Researcher: Pairing with exposed strand edges means satisfying backbone hydrogen bonds while fitting side chains among hydrophobic and charged neighbours. That is the problem at this site on a DUF5694 domain-containing protein from Metasolibacillus.

The target is: MIEQLTSIIQQGDIIKLYKFINSPEYIVNDHKIYLDLMQLDDEIAFEWVSKYWYYRNLRIAHNIKKSLKPKTKRAIILYGAGHNYLLKQQLEDDPSITVIQYGSCPKSRA

The starting 75-residue minibinder is: NDDDPRIRIFLVPVGGLEALSDAQFDELEADLHRDTARHLGPAAADEAMAALRRYGGNFVVQVDEDGRVRLVLVQ

Computed backbone of the complex, before any changes:
Amino acid sequence: MIEQLTSIIQQGDIIKLYKFINSPEYIVNDHKIYLDLMQLDDEIAFEWVSKYWYYRNLRIAHNIKKSLKPKTKRAIILYGAGHNYLLKQQLEDDPSITVIQYGSCPKSRA
Amino acid sequence: NDDDPRIRIFLVPVGGLEALSDAQFDELEADLHRDTARHLGPAAADEAMAALRRYGGNFVVQVDEDGRVRLVLVQ
Repeated sequence: MIEQLTSIIQQGDIIKLYKFINSPEYIVNDHKIYLDLMQLDDEIAFEWVSKYWYYRNLRIAHNIKKSLKPKTKRAIILYGAGHNYLLKQQLEDDPSITVIQYGSCPKSRA
Repeated sequence: NDDDPRIRIFLVPVGGLEALSDAQFDELEADLHRDTARHLGPAAADEAMAALRRYGGNFVVQVDEDGRVRLVLVQ
């Protein structure tokens, strides 16, 4: 993953970079860093990931849902890439919501 | 699609934008505008790109069934 990211950055293709950081593989691996931290440190790291990072993302997801008007059918949300995994998960916990990640558009069908 | 009762939320990562050259930012913005316009319409795309330039992130742009566009900052 780090070697792929470095290679893409060296290419200078900003579109490819942003689509890579929004890819399923990147999002899962980025989230795994937090999971691995909790396995290494059951005190400080566990407390930070659970009480800060999960809480922060849950608060964001909650506030996004509160902002949606009853007739809303489509929205775009713009957040730092580190939020991708938990925001997708926590928003999709509501079965009335589906989350589509940047770069999954059919425009890349060439 | 129009038959899907679910709300479609398009998640777009925004980070490190301050490190981009003007040309790189313009290229990314153009691609984001096209994707947003495809899914939410040109008015929503215009609003989202203006918000991106002004706020950098942490916002929602939504479209209701009447085509009305709303921007909300979300902390």

Modeller: All structures and outcomes discussed here are computed, and none is measured. The binder's first strand runs between two target strands, its second pairs alongside, and its first helix meets a target helix.

Researcher: Binder P13, in the first strand, contacts target Y18, I21, N22, A81 and Y102. E27, in the first helix, lies against target I14 and I15, near acidic D13. What does P13N+E27R do?

Modeller: It ranks better and becomes the working design. N13 hydrogen-bonds with target N22 and A81, while R27 makes little contact. The new bonds or relief of charge repulsion could be responsible.

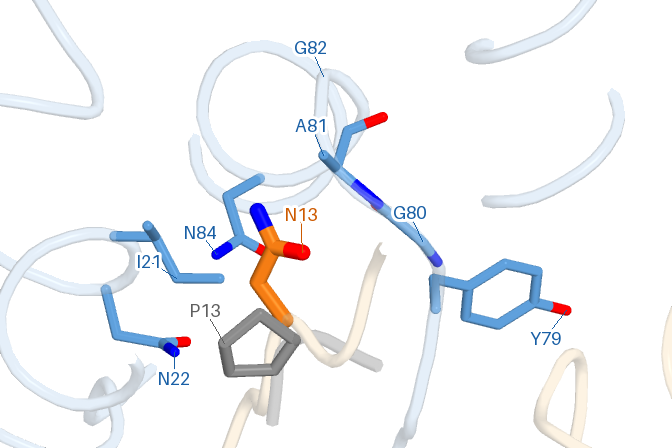
P13N near target N22 and A81, with the old side chain gray, the new one orange and target residues blue. Only one of the repeated predictions is pictured each time, with dashes for its possible hydrogen bonds; only those that persist from model to model count as bonds in the text.

Researcher: And F10L+V12P? Both first-strand residues touch target I76 and Y102, and V12 pairs with the backbone of target I77 and Y79.

Modeller: It is predicted to be tolerated, but is not kept. Both side chains still reach I76 and Y102. Proline lacks an amide hydrogen and the pairing at 12 disappears, so the contacts leave the even outcome unexplained.

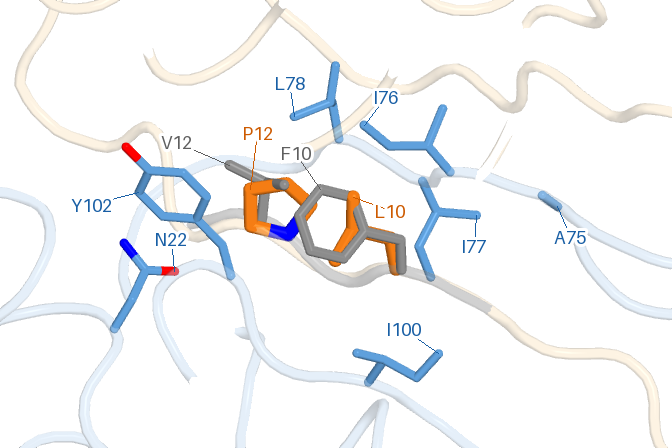
F10L+V12P beside target I76, I77 and Y102.

Researcher: What about the loop mutations G15W+E65D? G15 hydrogen-bonds to target Y18, and E65 to target K71, through their backbones.

Modeller: The ranking holds level and the working design stays. Both bonds persist, and W15 reaches target L5 and I21 without evident net benefit.

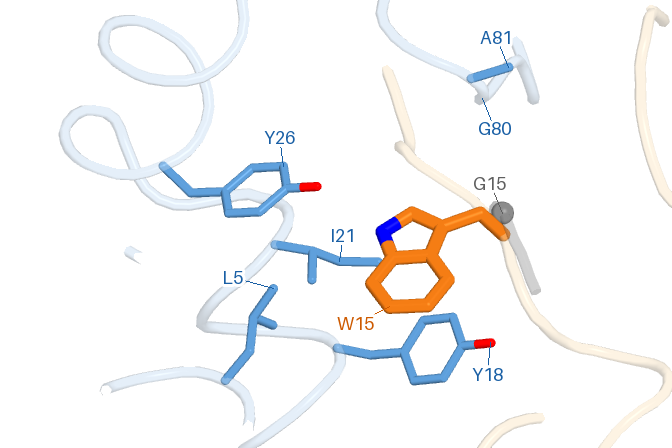
G15W near target L5, Y18 and I21.

Researcher: Second-strand N58 pairs with target L78 and touches Y79. How does N58Y+E65Q fare, again altering the loop at target K71?

Modeller: About the same, so it is set aside. Y58 adds contact with target G80 and a hydrogen bond to H83. Q65 keeps its backbone bond, which needs no particular charge.

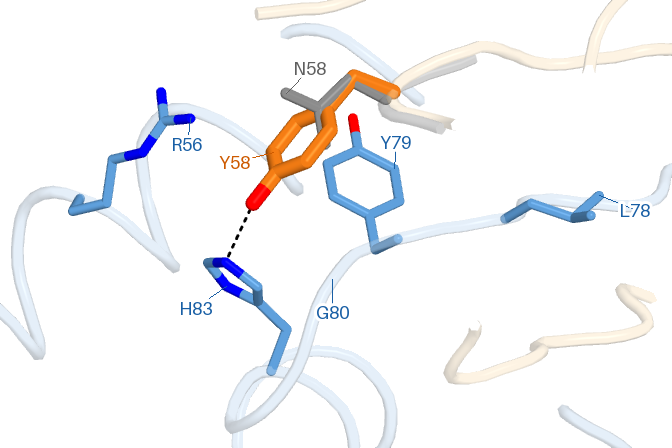
N58Y beside target Y79, G80 and H83.

Researcher: Take G15P+H39Q. G15 bonds to target Y18, while H39, in the first helix, only grazes target R74.

Modeller: This variant is a better predicted binder and is carried forward. P15 keeps the bond and rests against target Y18 and I21, while Q39 stays peripheral. Proline may stiffen the loop in a useful shape, though neither mutation is isolated.

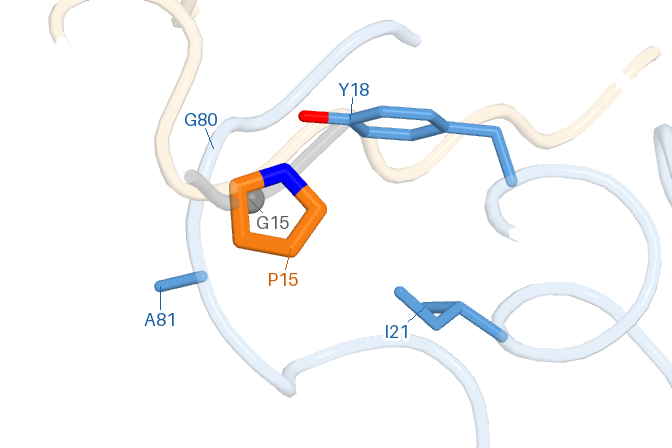
G15P beside target Y18 and I21.

Researcher: First-strand R8 touches target T98, I100 and the similarly charged R74. F10 now spans target I76, I100, Q101, Y102 and C105. What of R8E+F10L?

Modeller: The modelled interface deteriorates. E8 forms a salt bridge with target R74, but L10's side chain reaches only I76 and I100. Lost packing may outweigh the charge pairing, although F10L is tolerated alongside V12P, so leucine cannot simply take the blame.

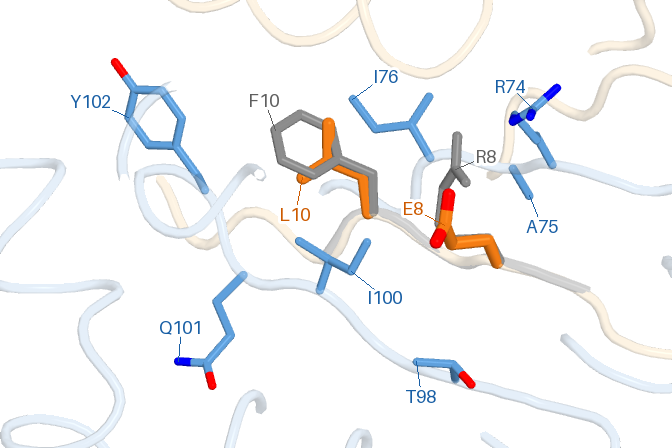
R8E+F10L near target R74, I76 and I100.

Researcher: And L11F+Q62E? First-strand L11 sits among target I77, N84, L87, K88 and V99. Second-strand Q62 hydrogen-bonds to target S67, K69 and T72.

Modeller: It ranks level and is not adopted. F11 additionally reaches target Y79 and Q101, suggesting room for a larger hydrophobic group, while E62 loses the S67 bond.

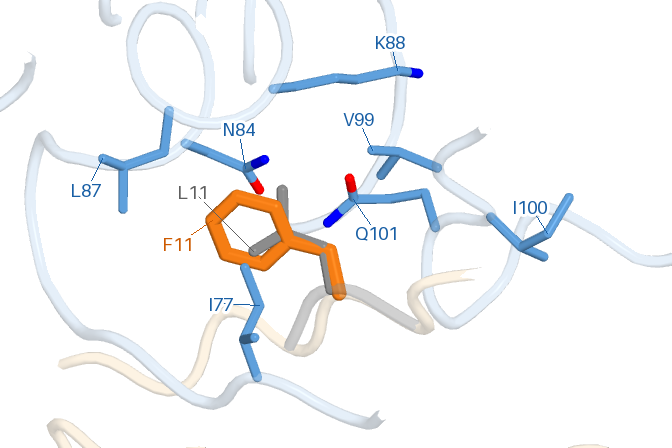
L11F among target I77, L87 and V99.

Researcher: Second-strand V60 touches target I64, and terminal Q75 brushes target R56. What happens with V60T+Q75E?

Modeller: It is predicted to be tolerated, leaving the working design unchanged. T60 bonds to the backbone of target I76, and E75's backbone to R56. Binder Q62 loses its earlier hydrogen bonds, so gains and losses may cancel.

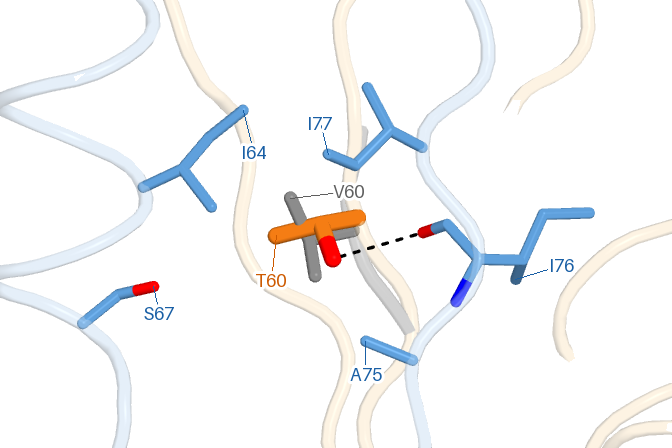
V60T near target I64, I76 and I77.

Researcher: How about D2P+I9V? Loop residue D2 forms a salt bridge with target R74, and first-strand I9 contacts target I77, L91 and I97.

Modeller: The ranking hardly moves, and neither mutation is retained. The bridge vanishes, and V9 keeps its strand pairing but packs only against I77. The lost contacts appear dispensable here.

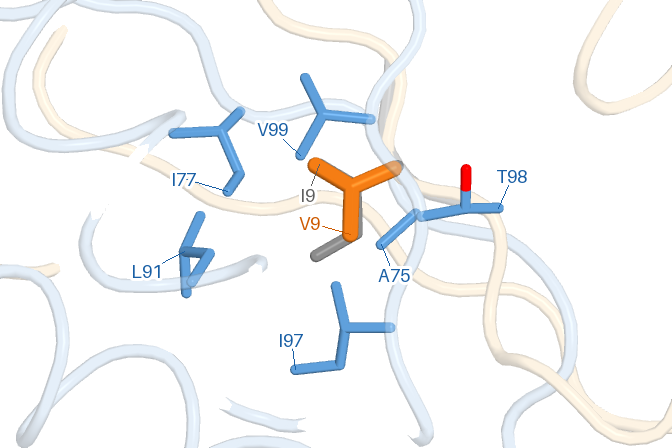
I9V near target I77, L91 and I97.

Researcher: Helical L32 touches target Y102, while second-strand V63 pairs with target K73 and R74. What does L32I+V63D give?

Modeller: A poorer predicted binder. I32 still meets Y102, but D63 loses the backbone pairing. Aspartate suits strands poorly, which may outweigh any attraction to its basic neighbours.

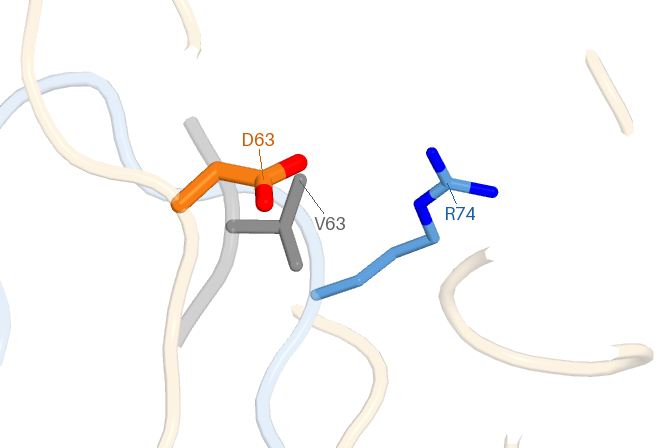
V63D beside target R74.

Researcher: And V12Q+P15G? V12 lies against target I76, L78 and Y102, and P15 against target Y18 and I21.

Modeller: It ranks worse. Q12 keeps the same partners but puts a polar amide in hydrophobic surroundings, while G15 gives up proline's packing and rigidity. Either could contribute.

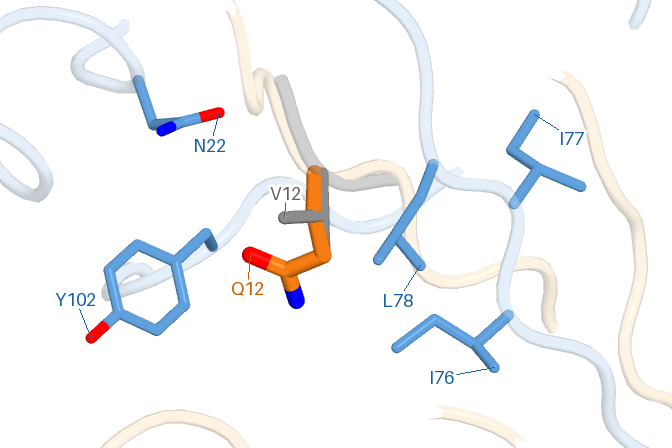
V12Q among target I76, L78 and Y102.

Researcher: What about R8W+F10V, where R8 touches target R74, T98 and I100, and F10 stretches from target I76 to C105?

Modeller: That is predicted to be damaging. Backbone pairing survives, but W8 loses R74 and V10's side chain reaches only I76. Reduced coverage of the target strands is a plausible cause.

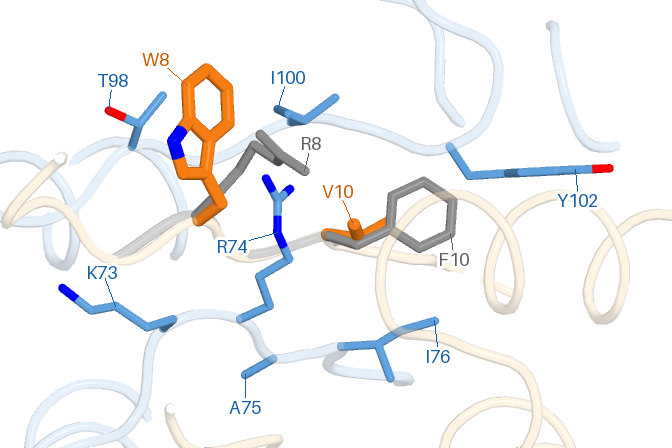
R8W+F10V near target R74, I76 and I100.

Researcher: R8Y+V12I changes that same arginine and the valine against target I76, L78 and Y102. How does it compare?

Modeller: It ranks below the working design. Y8 loses target R74 and I100, and I12 loses I76. With their backbone bonds intact, side-chain fit seems the likelier problem.

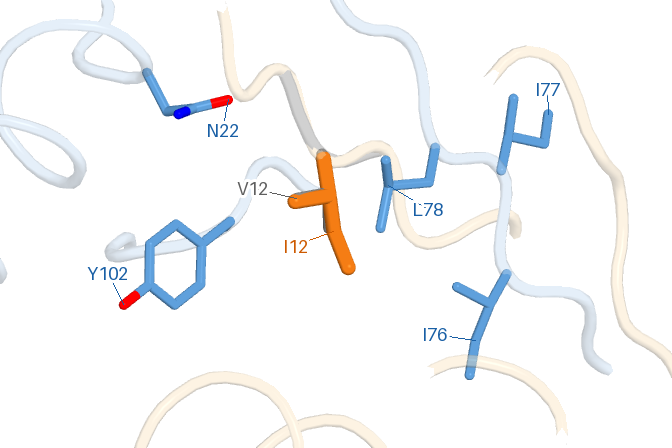
V12I near target I76, L78 and Y102.

Researcher: Helical T36 touches target I76. Second-strand F59 both pairs with and leans on target L78. What follows from T36V+F59E?

Modeller: The modelled interface worsens. Both positions keep their contacts, but binder V14 and L52 lose target L78. A carboxylate may unsettle this hydrophobic cluster, though T36V could contribute.

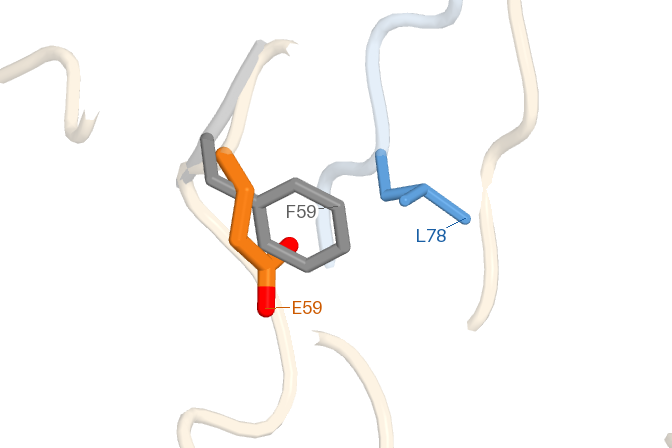
F59E beside target L78.

Researcher: And F59R+Q75D, changing that contact with target L78 and the terminus near target R56?

Modeller: It is predicted to be tolerated, but is not taken up. R59 keeps L78, and D75's backbone bonds to target N63. Arginine's long aliphatic stem may replace phenylalanine better than glutamate does. Binder V14 loses L78 here too, so that loss alone cannot explain the previous result.

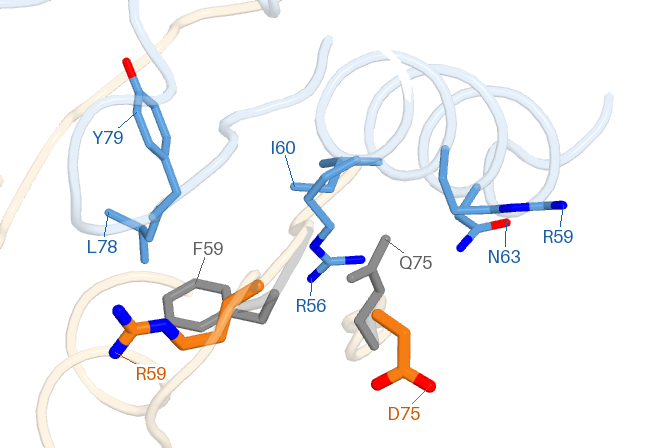
F59R+Q75D near target N63 and L78.

Researcher: Loop residue L20 touches target I14 and Y18, and F10 covers the patch around target I76 and Y102. What does F10K+L20E do?

Modeller: It ranks far worse. K10 stays paired but packs only against I76, E20 has no stable contact, and binder L11, N13 and P15 lose hydrogen bonds. Placing charges on both hydrophobic patches probably disturbs the wider interface.

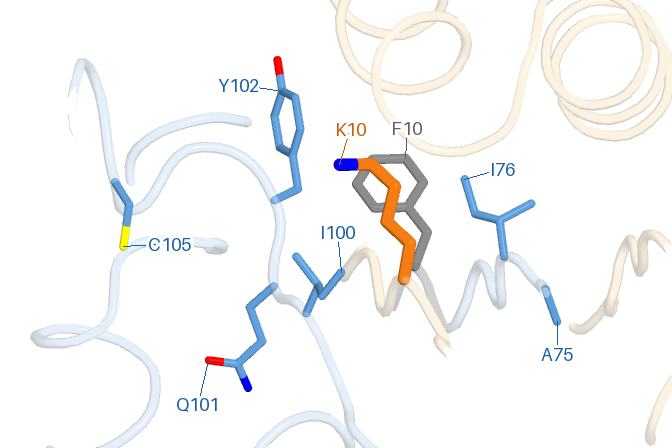
F10K near target I76, I100 and Y102.

Researcher: What of P5D+D31Q? Loop residue P5 skims target K73. Helical D31 forms a salt bridge with target K19 and a hydrogen bond with Y102.

Modeller: The variant is a poorer predicted binder. D5 remains marginal, while Q31 touches target I15 and Y18 but makes neither polar interaction. Losing the carboxylate is the likelier cause.

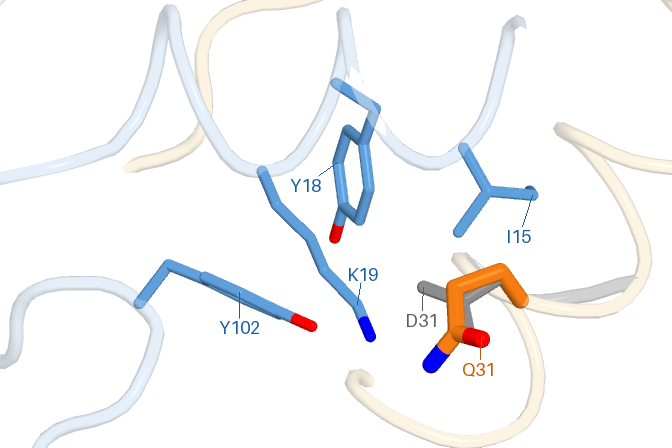
D31Q near target I15, K19 and Y102.

Researcher: First-helix L28 contacts target Y18, and second-helix A48 contacts target I76. How does L28A+A48E fare?

Modeller: It is predicted to be damaging. A28 touches target I14 and Y18, E48 shifts to L78, and binder F10 loses target Q101 and Y102. Shrinking one side chain and charging another may alter how the helices sit.

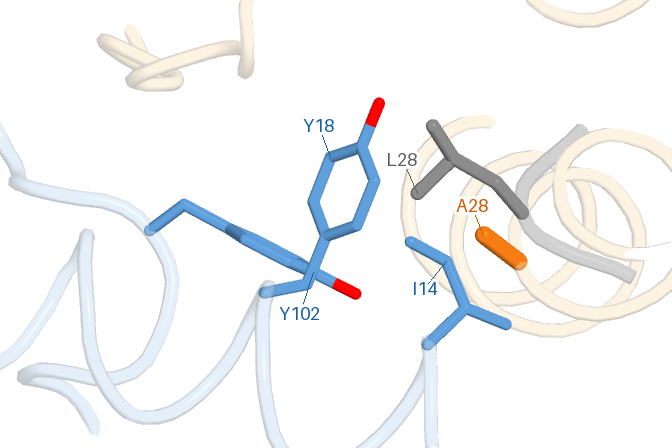
L28A near target I14, Y18 and Y102.

Researcher: Which design comes out best overall?

Modeller: The one carrying P13N+G15P+E27R+H39Q. It ranks far better than the start, with a confidently predicted interface.

Its sequence is: NDDDPRIRIFLVNVPGLEALSDAQFDRLEADLHRDTARQLGPAAADEAMAALRRYGGNFVVQVDEDGRVRLVLVQ

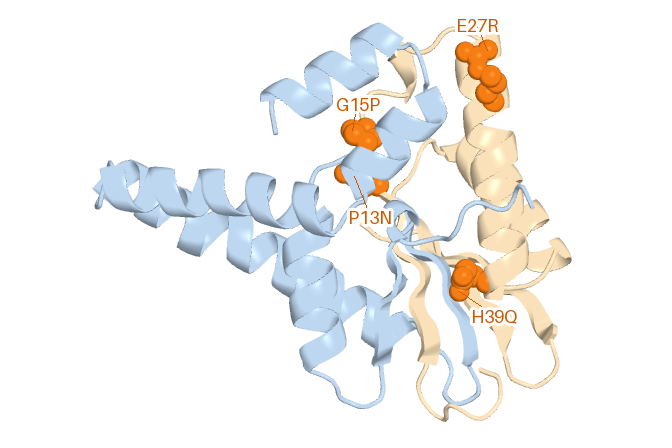
The final complex, with the target pale blue, the binder pale orange and side chains that differ from the start as orange spheres.

Researcher: What does this target want from a binder?

Modeller: The predictions favor backbone pairing along binder positions 7 to 14 and 58 to 65, supported by hydrophobic side chains at 9 to 12. F10 and V12 cover target I76 and Y102, while 9 accepts valine and 11 accepts phenylalanine. Around target Y18, they favor proline at 15 and leucines at 20 and 28. The preferred polar residues are arginine at 8, asparagine at 13 and aspartate at 31, facing target K19 and Y102. R27 and Q39 accompany the gains but make little contact.

Variants rank worse with charges at 10 and 20, acids at 48, 59 or 63, glutamine or isoleucine at 12, or replacements for R8. Because the mutations come in pairs, each single-position preference remains an inference. Extra contacts alone often bring no predicted gain, so the predictions favor preserving the paired strands and keeping their hydrophobic surroundings covered.